# Designing a minibinder for Coenzyme PQQ synthesis D

The target is Coenzyme PQQ synthesis D from Intrasporangium.

Target sequence: MSEVVVRAVEAVDELVVDGEGVVLLGDASGGRVVRLSPLGLAVRSLTRDGMPLGALGAHLAAEFGVPEDGDLEGAVRAVVDDLAAQGLVEVEPEGGGA

Starting binder: MTLLEQIFNAFAIIEDTFIKKGVELGLVKPSDYDKMILTKDLGRDDYGNPRYKVKVTLEGVSLEKVFSKFSKEELKKFGEEFLEEYRKEKQ

Folding the sequences together gives this model.
């Protein structure tokens, strides 16, 4: 069973204010600006060089706490899936081919 | 004020409106603010005018709107519109 790796997508530009921000993806003529909550910003920062999903969850729990229902893995996966759908991170299978 | 600062402030108005009213109605928690994703597409229409297309997403629910301009009143209205869409999808 392989564990997926989460990796932040490189931004053209970024503005961070008090732990929140916006990022510019793509080029200026066809790009888009995406808002990052503190949670989204933390995920992108932690995954700049790639991070396994489990390790990411541990870091997020340390900073933001465990969800009330106790389903950390589910909450982390939901956040990652939302960010991936917006093009902010990529999800890679662990142990990709050589 | 830079373009990114203007967009940041616009997003904040949408989010604040949605969360404040959503919490008052018992539809969201204050912590849902941290899960919101907002985007604005850059570009221009066929006549060279700036395109103000904004999309908001929370927990798989999304809404898009094209603005003629970024006014506080229109941004607040969009936050309220998203709250109605969110309520519909979560019922």
């Amino acid at each position: 069973m392989s564990e997926v790796v989460v990796r932040a997508v490189e931004a053209v530009d970024e503005l961070v204010v008090d732990g929140e921000g916006v990022v510019l993806l793509g080029d200026a003529s066809g790009g888009r600006v995406v808002r990052l909550s503190p949670l989204g910003l933390a995920v992108r920062s932690l995954t700049r060089d790639g991070m396994p999903l489990g390790a990411l969850g541990a870091h997020l729990a340390a900073e933001f706490g465990v969800p009330e229902d106790g389903d950390l893995e589910g909450a982390v996966r939901a956040v990652v899936d939302d960010l991936a759908a917006q093009g902010l991170v990529e999800v890679e299978p662990e142990g990709g081919g050589a | 004020m830079t373009l990114l600062e203007q967009i940041f402030n616009a997003f904040a108005i949408i989010e604040d409106t949605f969360i404040k009213k959503g919490v008052e109605l018992g539809l969201v928690k204050p912590s849902d603010y941290d899960k919101m994703i907002l985007t604005k597409d850059l570009g221009r229409d066929d006549y060279g005018n700036p395109r103000y297309k904004v999309k908001v997403t929370l927990e798989g629910v999304s809404l898009e709107k094209v603005f003629s301009k970024f006014s506080k009143e229109e941004l607040k209205k969009f936050g309220e519109e998203f709250l109605e869409e969110y309520r519909k999808e979560k019922q």

Every structure and every effect on binding described here comes from computation, not from experiment.

## The helices and the target's sheet

Trial 1 makes two swaps in the binder, Y33I and G60A. Y33, in the second helix, lies against target E20 and R35 and hydrogen-bonds to E20, while G60 sits in a loop with no consistent target contact. Does predicted binding get better or worse?

Result: Much worse, and the complex can no longer be modelled reliably. Isoleucine lacks tyrosine's ring and hydroxyl, but alanine could also strain the loop, so the cause is uncertain. The starting design remains the baseline.

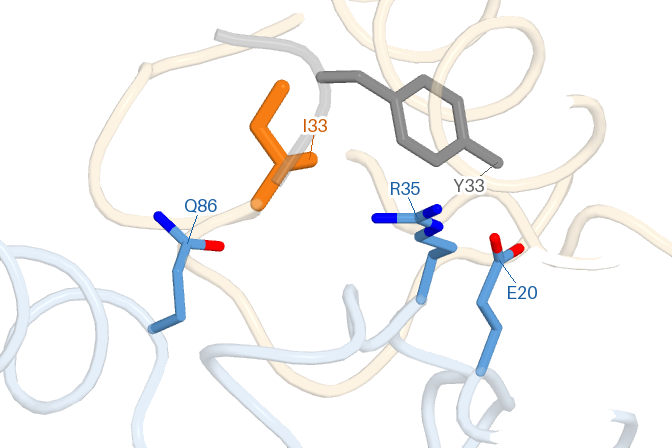
Y33I near target E20 and R35, overlaid on the earlier design's pose, with the old side chain gray, the new one orange and target residues blue. Throughout, dashed lines are the polar contacts of just the one model drawn; a bond that most other predictions lack is treated as absent in the text.

Trial 2 is F8N. The binder's F8, in the first helix, rests on target L15, V17, E20, G21 and V22. What would you anticipate for binding?

Result: A steep predicted decline, with no dependable binding geometry. A small, polar asparagine probably cannot cover this largely hydrophobic patch.

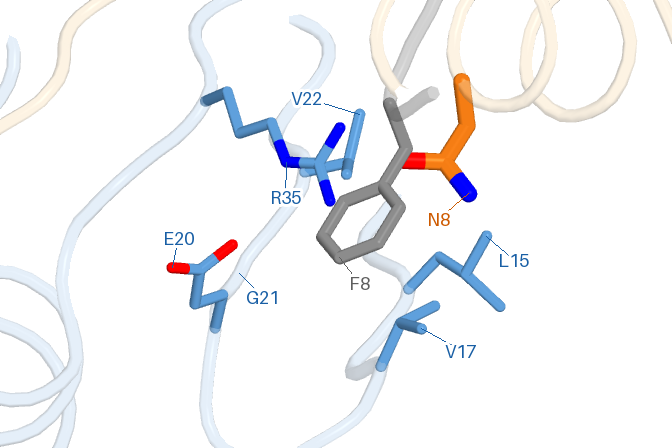
F8N with target L15, V17, E20, G21 and V22.

Trial 3 combines E15Q and D34N. The binder's E15, in the first helix, forms a salt bridge with target R35 but lies near the negative target E20. Its D34, in the second helix, only grazes target S37 and P38. Would this pair mature affinity?

Result: Yes, the predicted gain is large, and the pair enters the baseline. Both new amides hydrogen-bond to target R35, Q15 still lies along that arginine, and N34 settles against target P38. Shedding negative charge near E20 while keeping polar partners for R35 may explain the gain, though neither swap is tested alone.

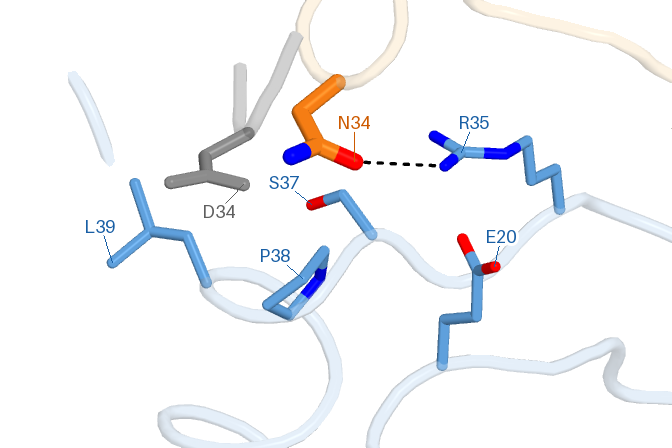
D34N with target E20, R35, S37 and P38.

Trial 4 is F11Y. The binder's F11, in the first helix, touches target V22 and R35. Is binding likely to be stronger or weaker?

Result: Far weaker in the prediction, and the binder's placement becomes uncertain. Only a hydroxyl is added, which suggests a snug site with no room or no partner for it.

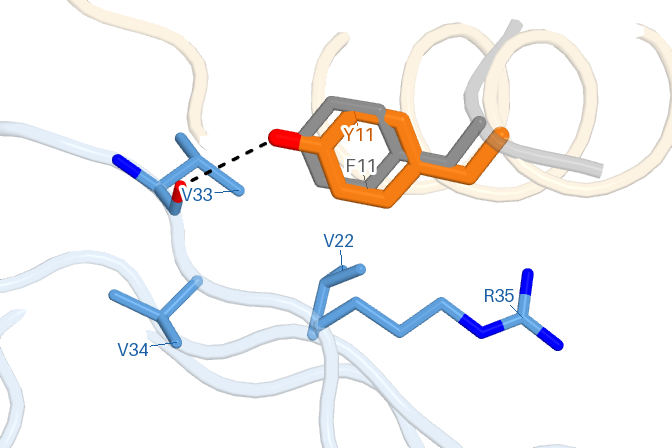
F11Y with target V22 and R35.

## The strand and the neighboring helices

Trial 5 is T39V. T39 belongs to the binder strand that pairs with the target's sheet, and it touches target V34. What outcome would you expect?

Result: A sharp drop in predicted binding, without a trustworthy model of the complex. Valine has nearly threonine's shape, so the hydroxyl may matter, although the contacts do not show how.

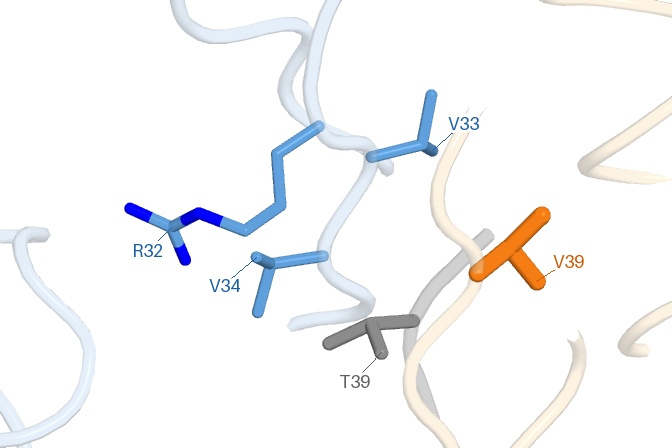
T39V with target R32, V33 and V34.

Trial 6 pairs N34S with T39L. The binder's N34 hydrogen-bonds to target R35 and touches P38, and its T39 meets target V34. Are these affinity-maturing swaps?

Result: No, predicted affinity falls heavily, and no clear docking emerges. Serine may be too short to reach R35, and leucine again removes the hydroxyl at 39. Either could be responsible.

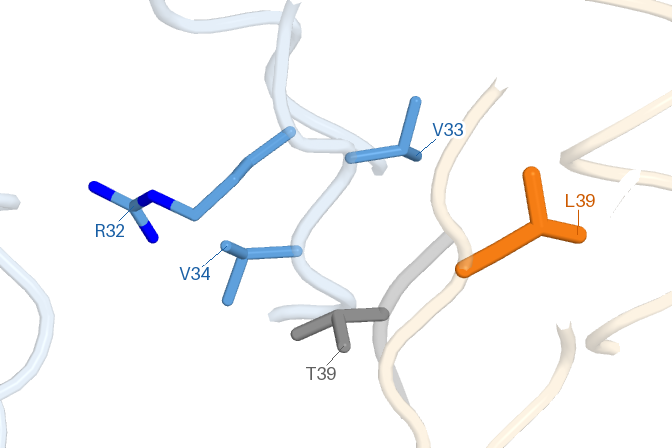
T39L with target R32, V33 and V34.

Trial 7 combines F8Y and L42K. The binder's F8 covers the patch around target L15, V17 and V22. Its L42, on the strand, touches target L24, G31 and V33 and makes a backbone hydrogen bond to G31. Which way does predicted binding move?

Result: Far downward. Y8 keeps target L15, V17 and V22 but loses E20 and G21. K42 has no lasting contact, and the binder's N34 leaves target P38. A charged lysine plausibly suits the hydrophobic L24 and V33 poorly, but the tyrosine may contribute too.

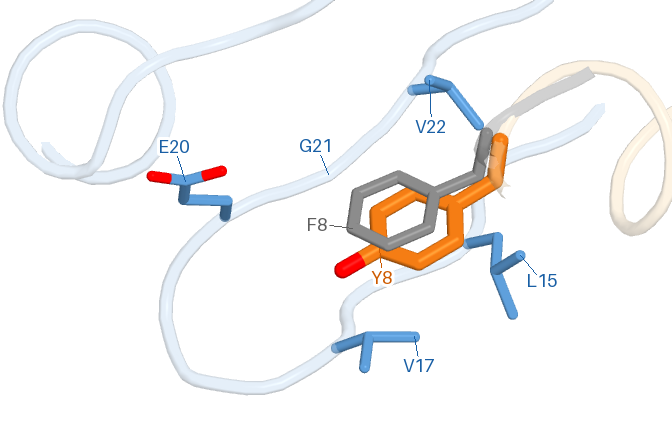
F8Y with target L15, V17, E20, G21 and V22.

Trial 8 makes E5T and Y33M. The binder's E5, in the first helix, touches target L15, and in this baseline its Y33 simply leans on target R35. What would you anticipate?

Result: A large predicted decline, with the arrangement of the complex in doubt. An aromatic ring may sit better against arginine than methionine or isoleucine does, but both swaps at 33 come with a second change. Threonine could also weaken the helix.

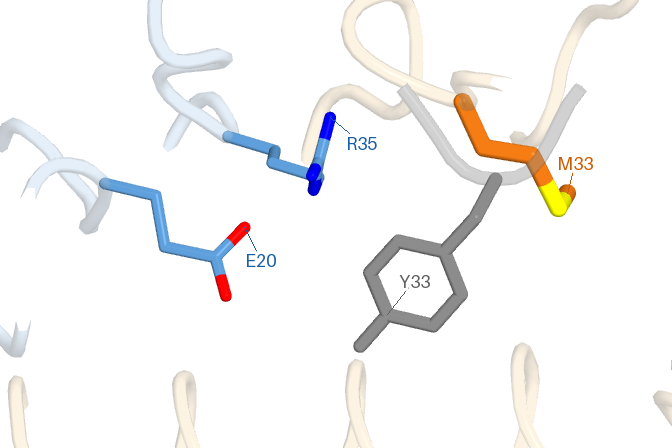
Y33M near target E20 and R35, overlaid on the earlier design's pose.

Trial 9 joins L4F and L42P. The binder's L4, early in the first helix, nestles among target D13, E14, L15, V22 and V33. Its L42 meets target L24, G31 and V33, bonding to the G31 backbone. Would these swaps mature affinity?

Result: No, they are predicted to erode it severely, and the binder cannot be placed with confidence. Phenylalanine may crowd the site, while proline has no backbone NH and tends to disrupt strand pairing. The two effects cannot be separated.

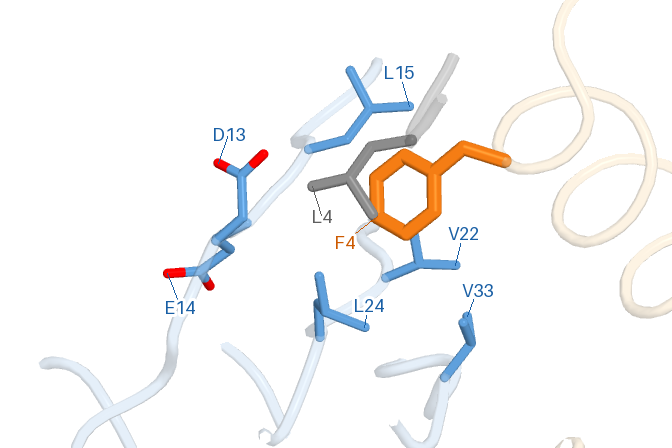
L4F with target D13, E14, L15, V22 and V33.

## The faces around target R35 and V33

Trial 10 is Q15K. The binder's Q15 lies along target R35 and hydrogen-bonds to it. Does binding get better or worse?

Result: Worse, most likely. K15 still touches R35, but loses the hydrogen bond and brings a positive charge beside it. The binder's Y33 trades its packing against R35 for a hydrogen bond involving backbone, and its N34 loses target P38. With like-charged E20 near a glutamate and R35 near a lysine, a neutral side chain seems to suit this spot.

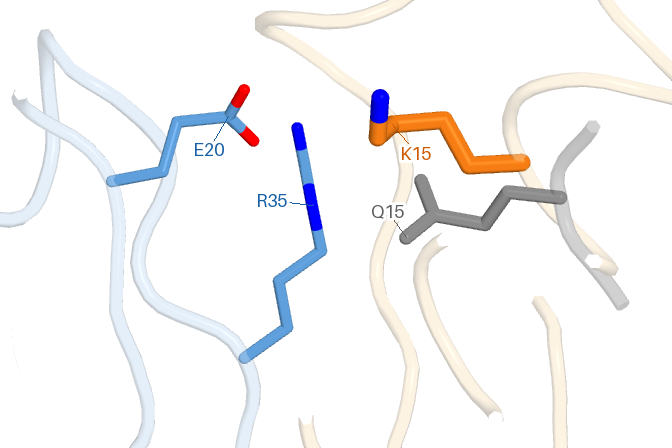
Q15K with target E20 and R35.

Trial 11 is L4Y, alone this time at the binder leucine surrounded by target D13, E14, L15, V22 and V33. What do you expect?

Result: A major loss of predicted binding, with no convincing complex. As may be true of phenylalanine, the ring is probably too bulky for a site that fits leucine.

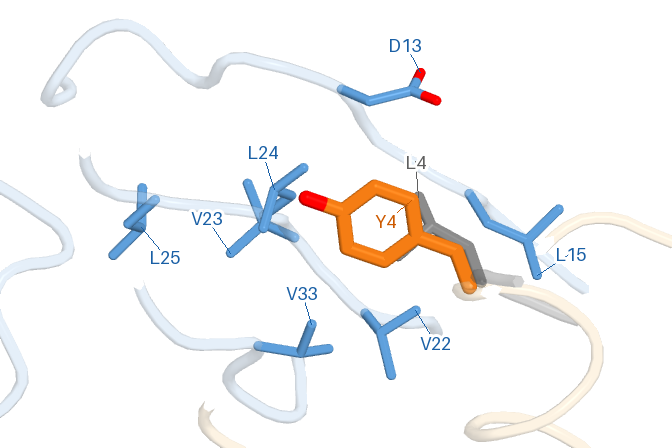
L4Y near target D13, L15, V22 and V33, overlaid on the earlier design's pose.

Trial 12 is L38V. The binder's L38, on the strand, rests against target R35, and their backbones hydrogen-bond. Is this an affinity-maturing change?

Result: No, computed affinity drops steeply and the docking is unresolved. Valine generally favors strands, so the loss more likely reflects a need for leucine's reach and shape.

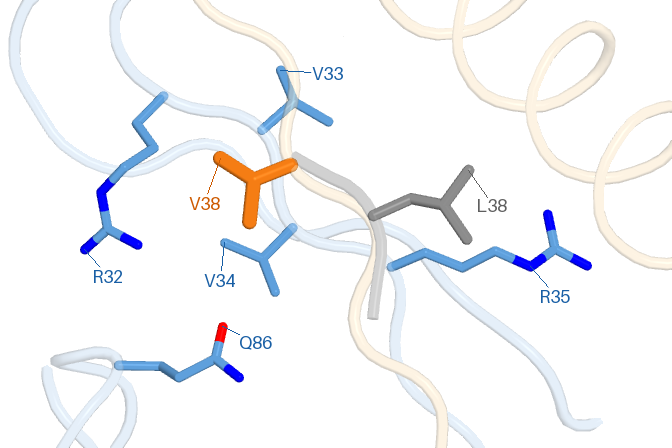
L38V with target V33, V34 and R35.

Trial 13 is T39M, at the binder threonine touching target V34. Will predicted binding rise or fall?

Result: It falls a long way, and the model offers no reliable placement. Valine, leucine and methionine differ in shape but all lack a hydroxyl, which points to a need for a small polar residue here.

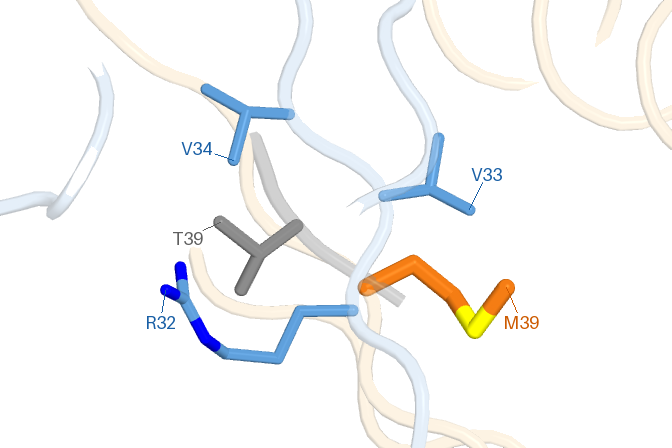
T39M with target R32, V33 and V34.

Trial 14 is I7Y. The binder's I7, in the first helix, touches only target V33. What outcome would you anticipate?

Result: A pronounced predicted decline, leaving the binding mode unclear. V33 also meets the binder's L4 and L42, so a large ring may not fit into this cluster.

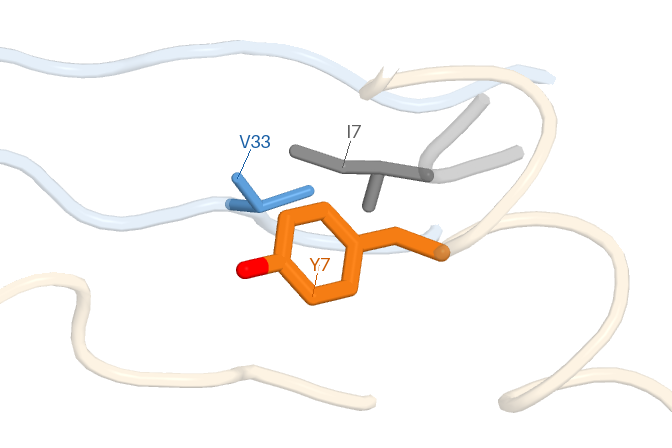
I7Y with target V33.

Trial 15 is F11V, replacing the binder ring that meets target V22 and R35. Would it mature affinity?

Result: No, predicted affinity is far lower, and no well-defined complex forms in the model. Valine probably leaves a gap. Together with F11Y, this suggests that the site needs a full but nonpolar ring.

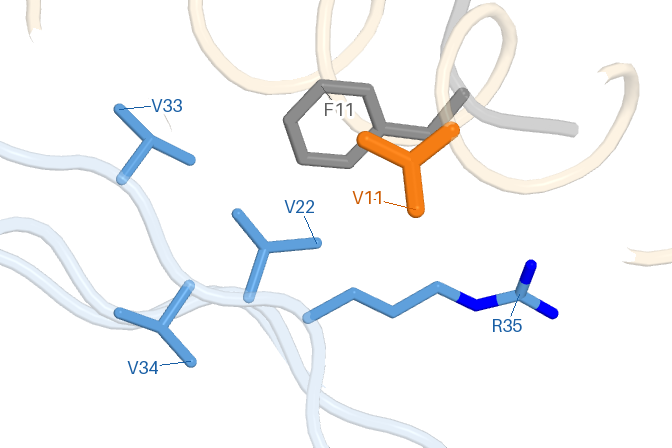
F11V with target V22 and R35.

## Along the paired strand

Trial 16 is L38M. The binder's L38 meets target R35 through both packing and a backbone hydrogen bond. Is binding better or worse with methionine?

Result: Much worse, by prediction. M38 touches target R32 instead, and the backbone bond is gone. The binder's Q15 and Y33 stop resting on R35, and its N34 loses target P38. Since valine also fares badly, leucine's particular shape may hold the strand and helices in position.

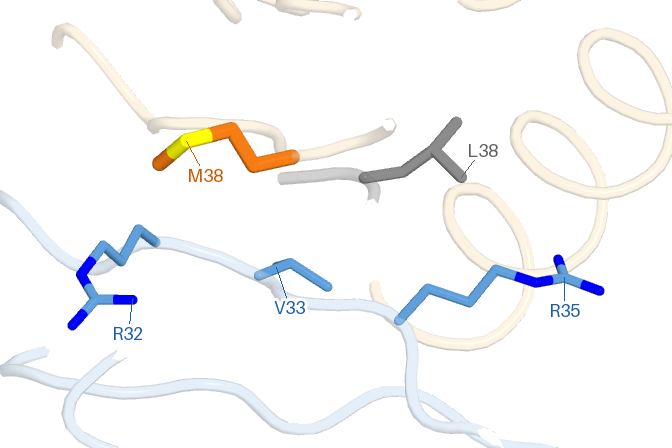
L38M with target R32, V33 and R35.

Trial 17 is K40A. The binder's K40 engages the target only through a backbone hydrogen bond to V33. What would you expect?

Result: A predicted improvement, so K40A joins the baseline. A40 keeps the backbone bond. Elsewhere, the binder's D41 gains a salt bridge to target R32, its T39 touches R32, and its N34 reaches target S37. Removing a long, positive side chain may let the strand settle closer to that arginine.

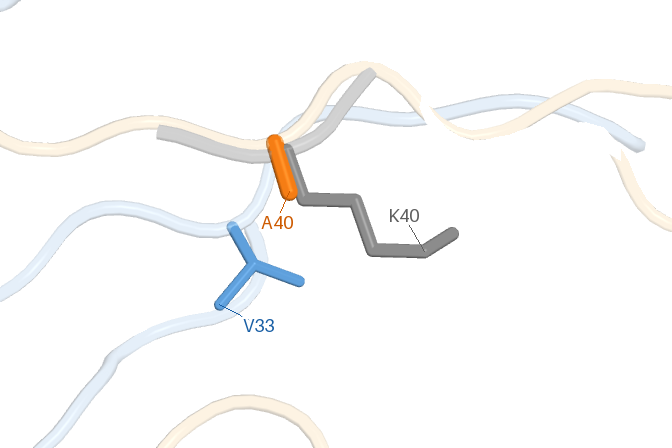
K40A with target V33.

Trial 18 is D41Q. The binder's D41 now forms a salt bridge with target R32. Would this swap mature affinity?

Result: No, predicted affinity stays about level, and the baseline keeps D41. Q41 gives up the salt bridge but hydrogen-bonds to the backbone of target G31, while the binder's T39 loses R32. The gain and losses may roughly cancel.

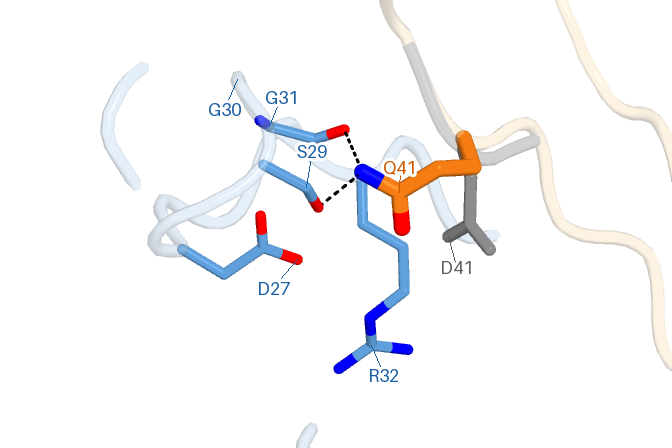
D41Q with target G31 and R32.

## The whole interface

The best design carries E15Q, D34N and K40A. It is predicted to bind far better than the starting binder, with a confidently modelled interface.

Its sequence: MTLLEQIFNAFAIIQDTFIKKGVELGLVKPSDYNKMILTADLGRDDYGNPRYKVKVTLEGVSLEKVFSKFSKEELKKFGEEFLEEYRKEKQ

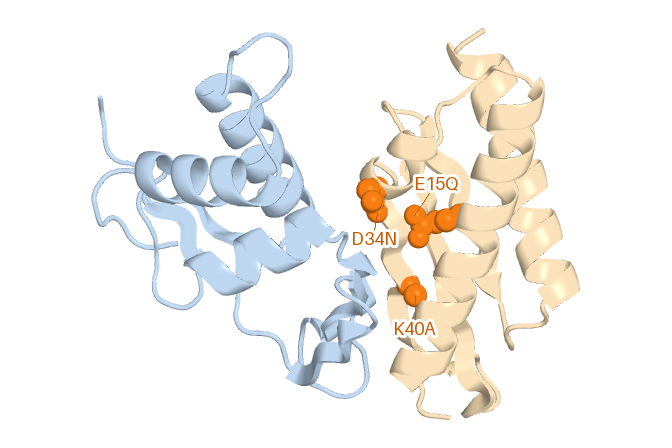
The final complex, with the target pale blue, the binder pale orange and the side chains that differ from the start as orange spheres.

The predictions favor a closely fitted hydrophobic helix face over target L15, V17, V22 and V33. In the binder, that means aliphatic L4 and I7 and phenylalanines at 8 and 11. Avoid tyrosine at 4, 7 or 11, and avoid small replacements for the two rings.

Around target R35, they favor neutral amides at binder positions 15 and 34, a gain seen as a pair, with Y33 retained alongside. Avoid a positive charge at 15.

Along target G31 to R35, they favor a binder strand that keeps its backbone hydrogen bonds, with leucine at 38, threonine at 39 and alanine rather than lysine at 40. Position 41 accepts aspartate or glutamine. Avoid hydrophobic replacements at 39, and keep L42, although the evidence against lysine and proline there comes only from paired swaps.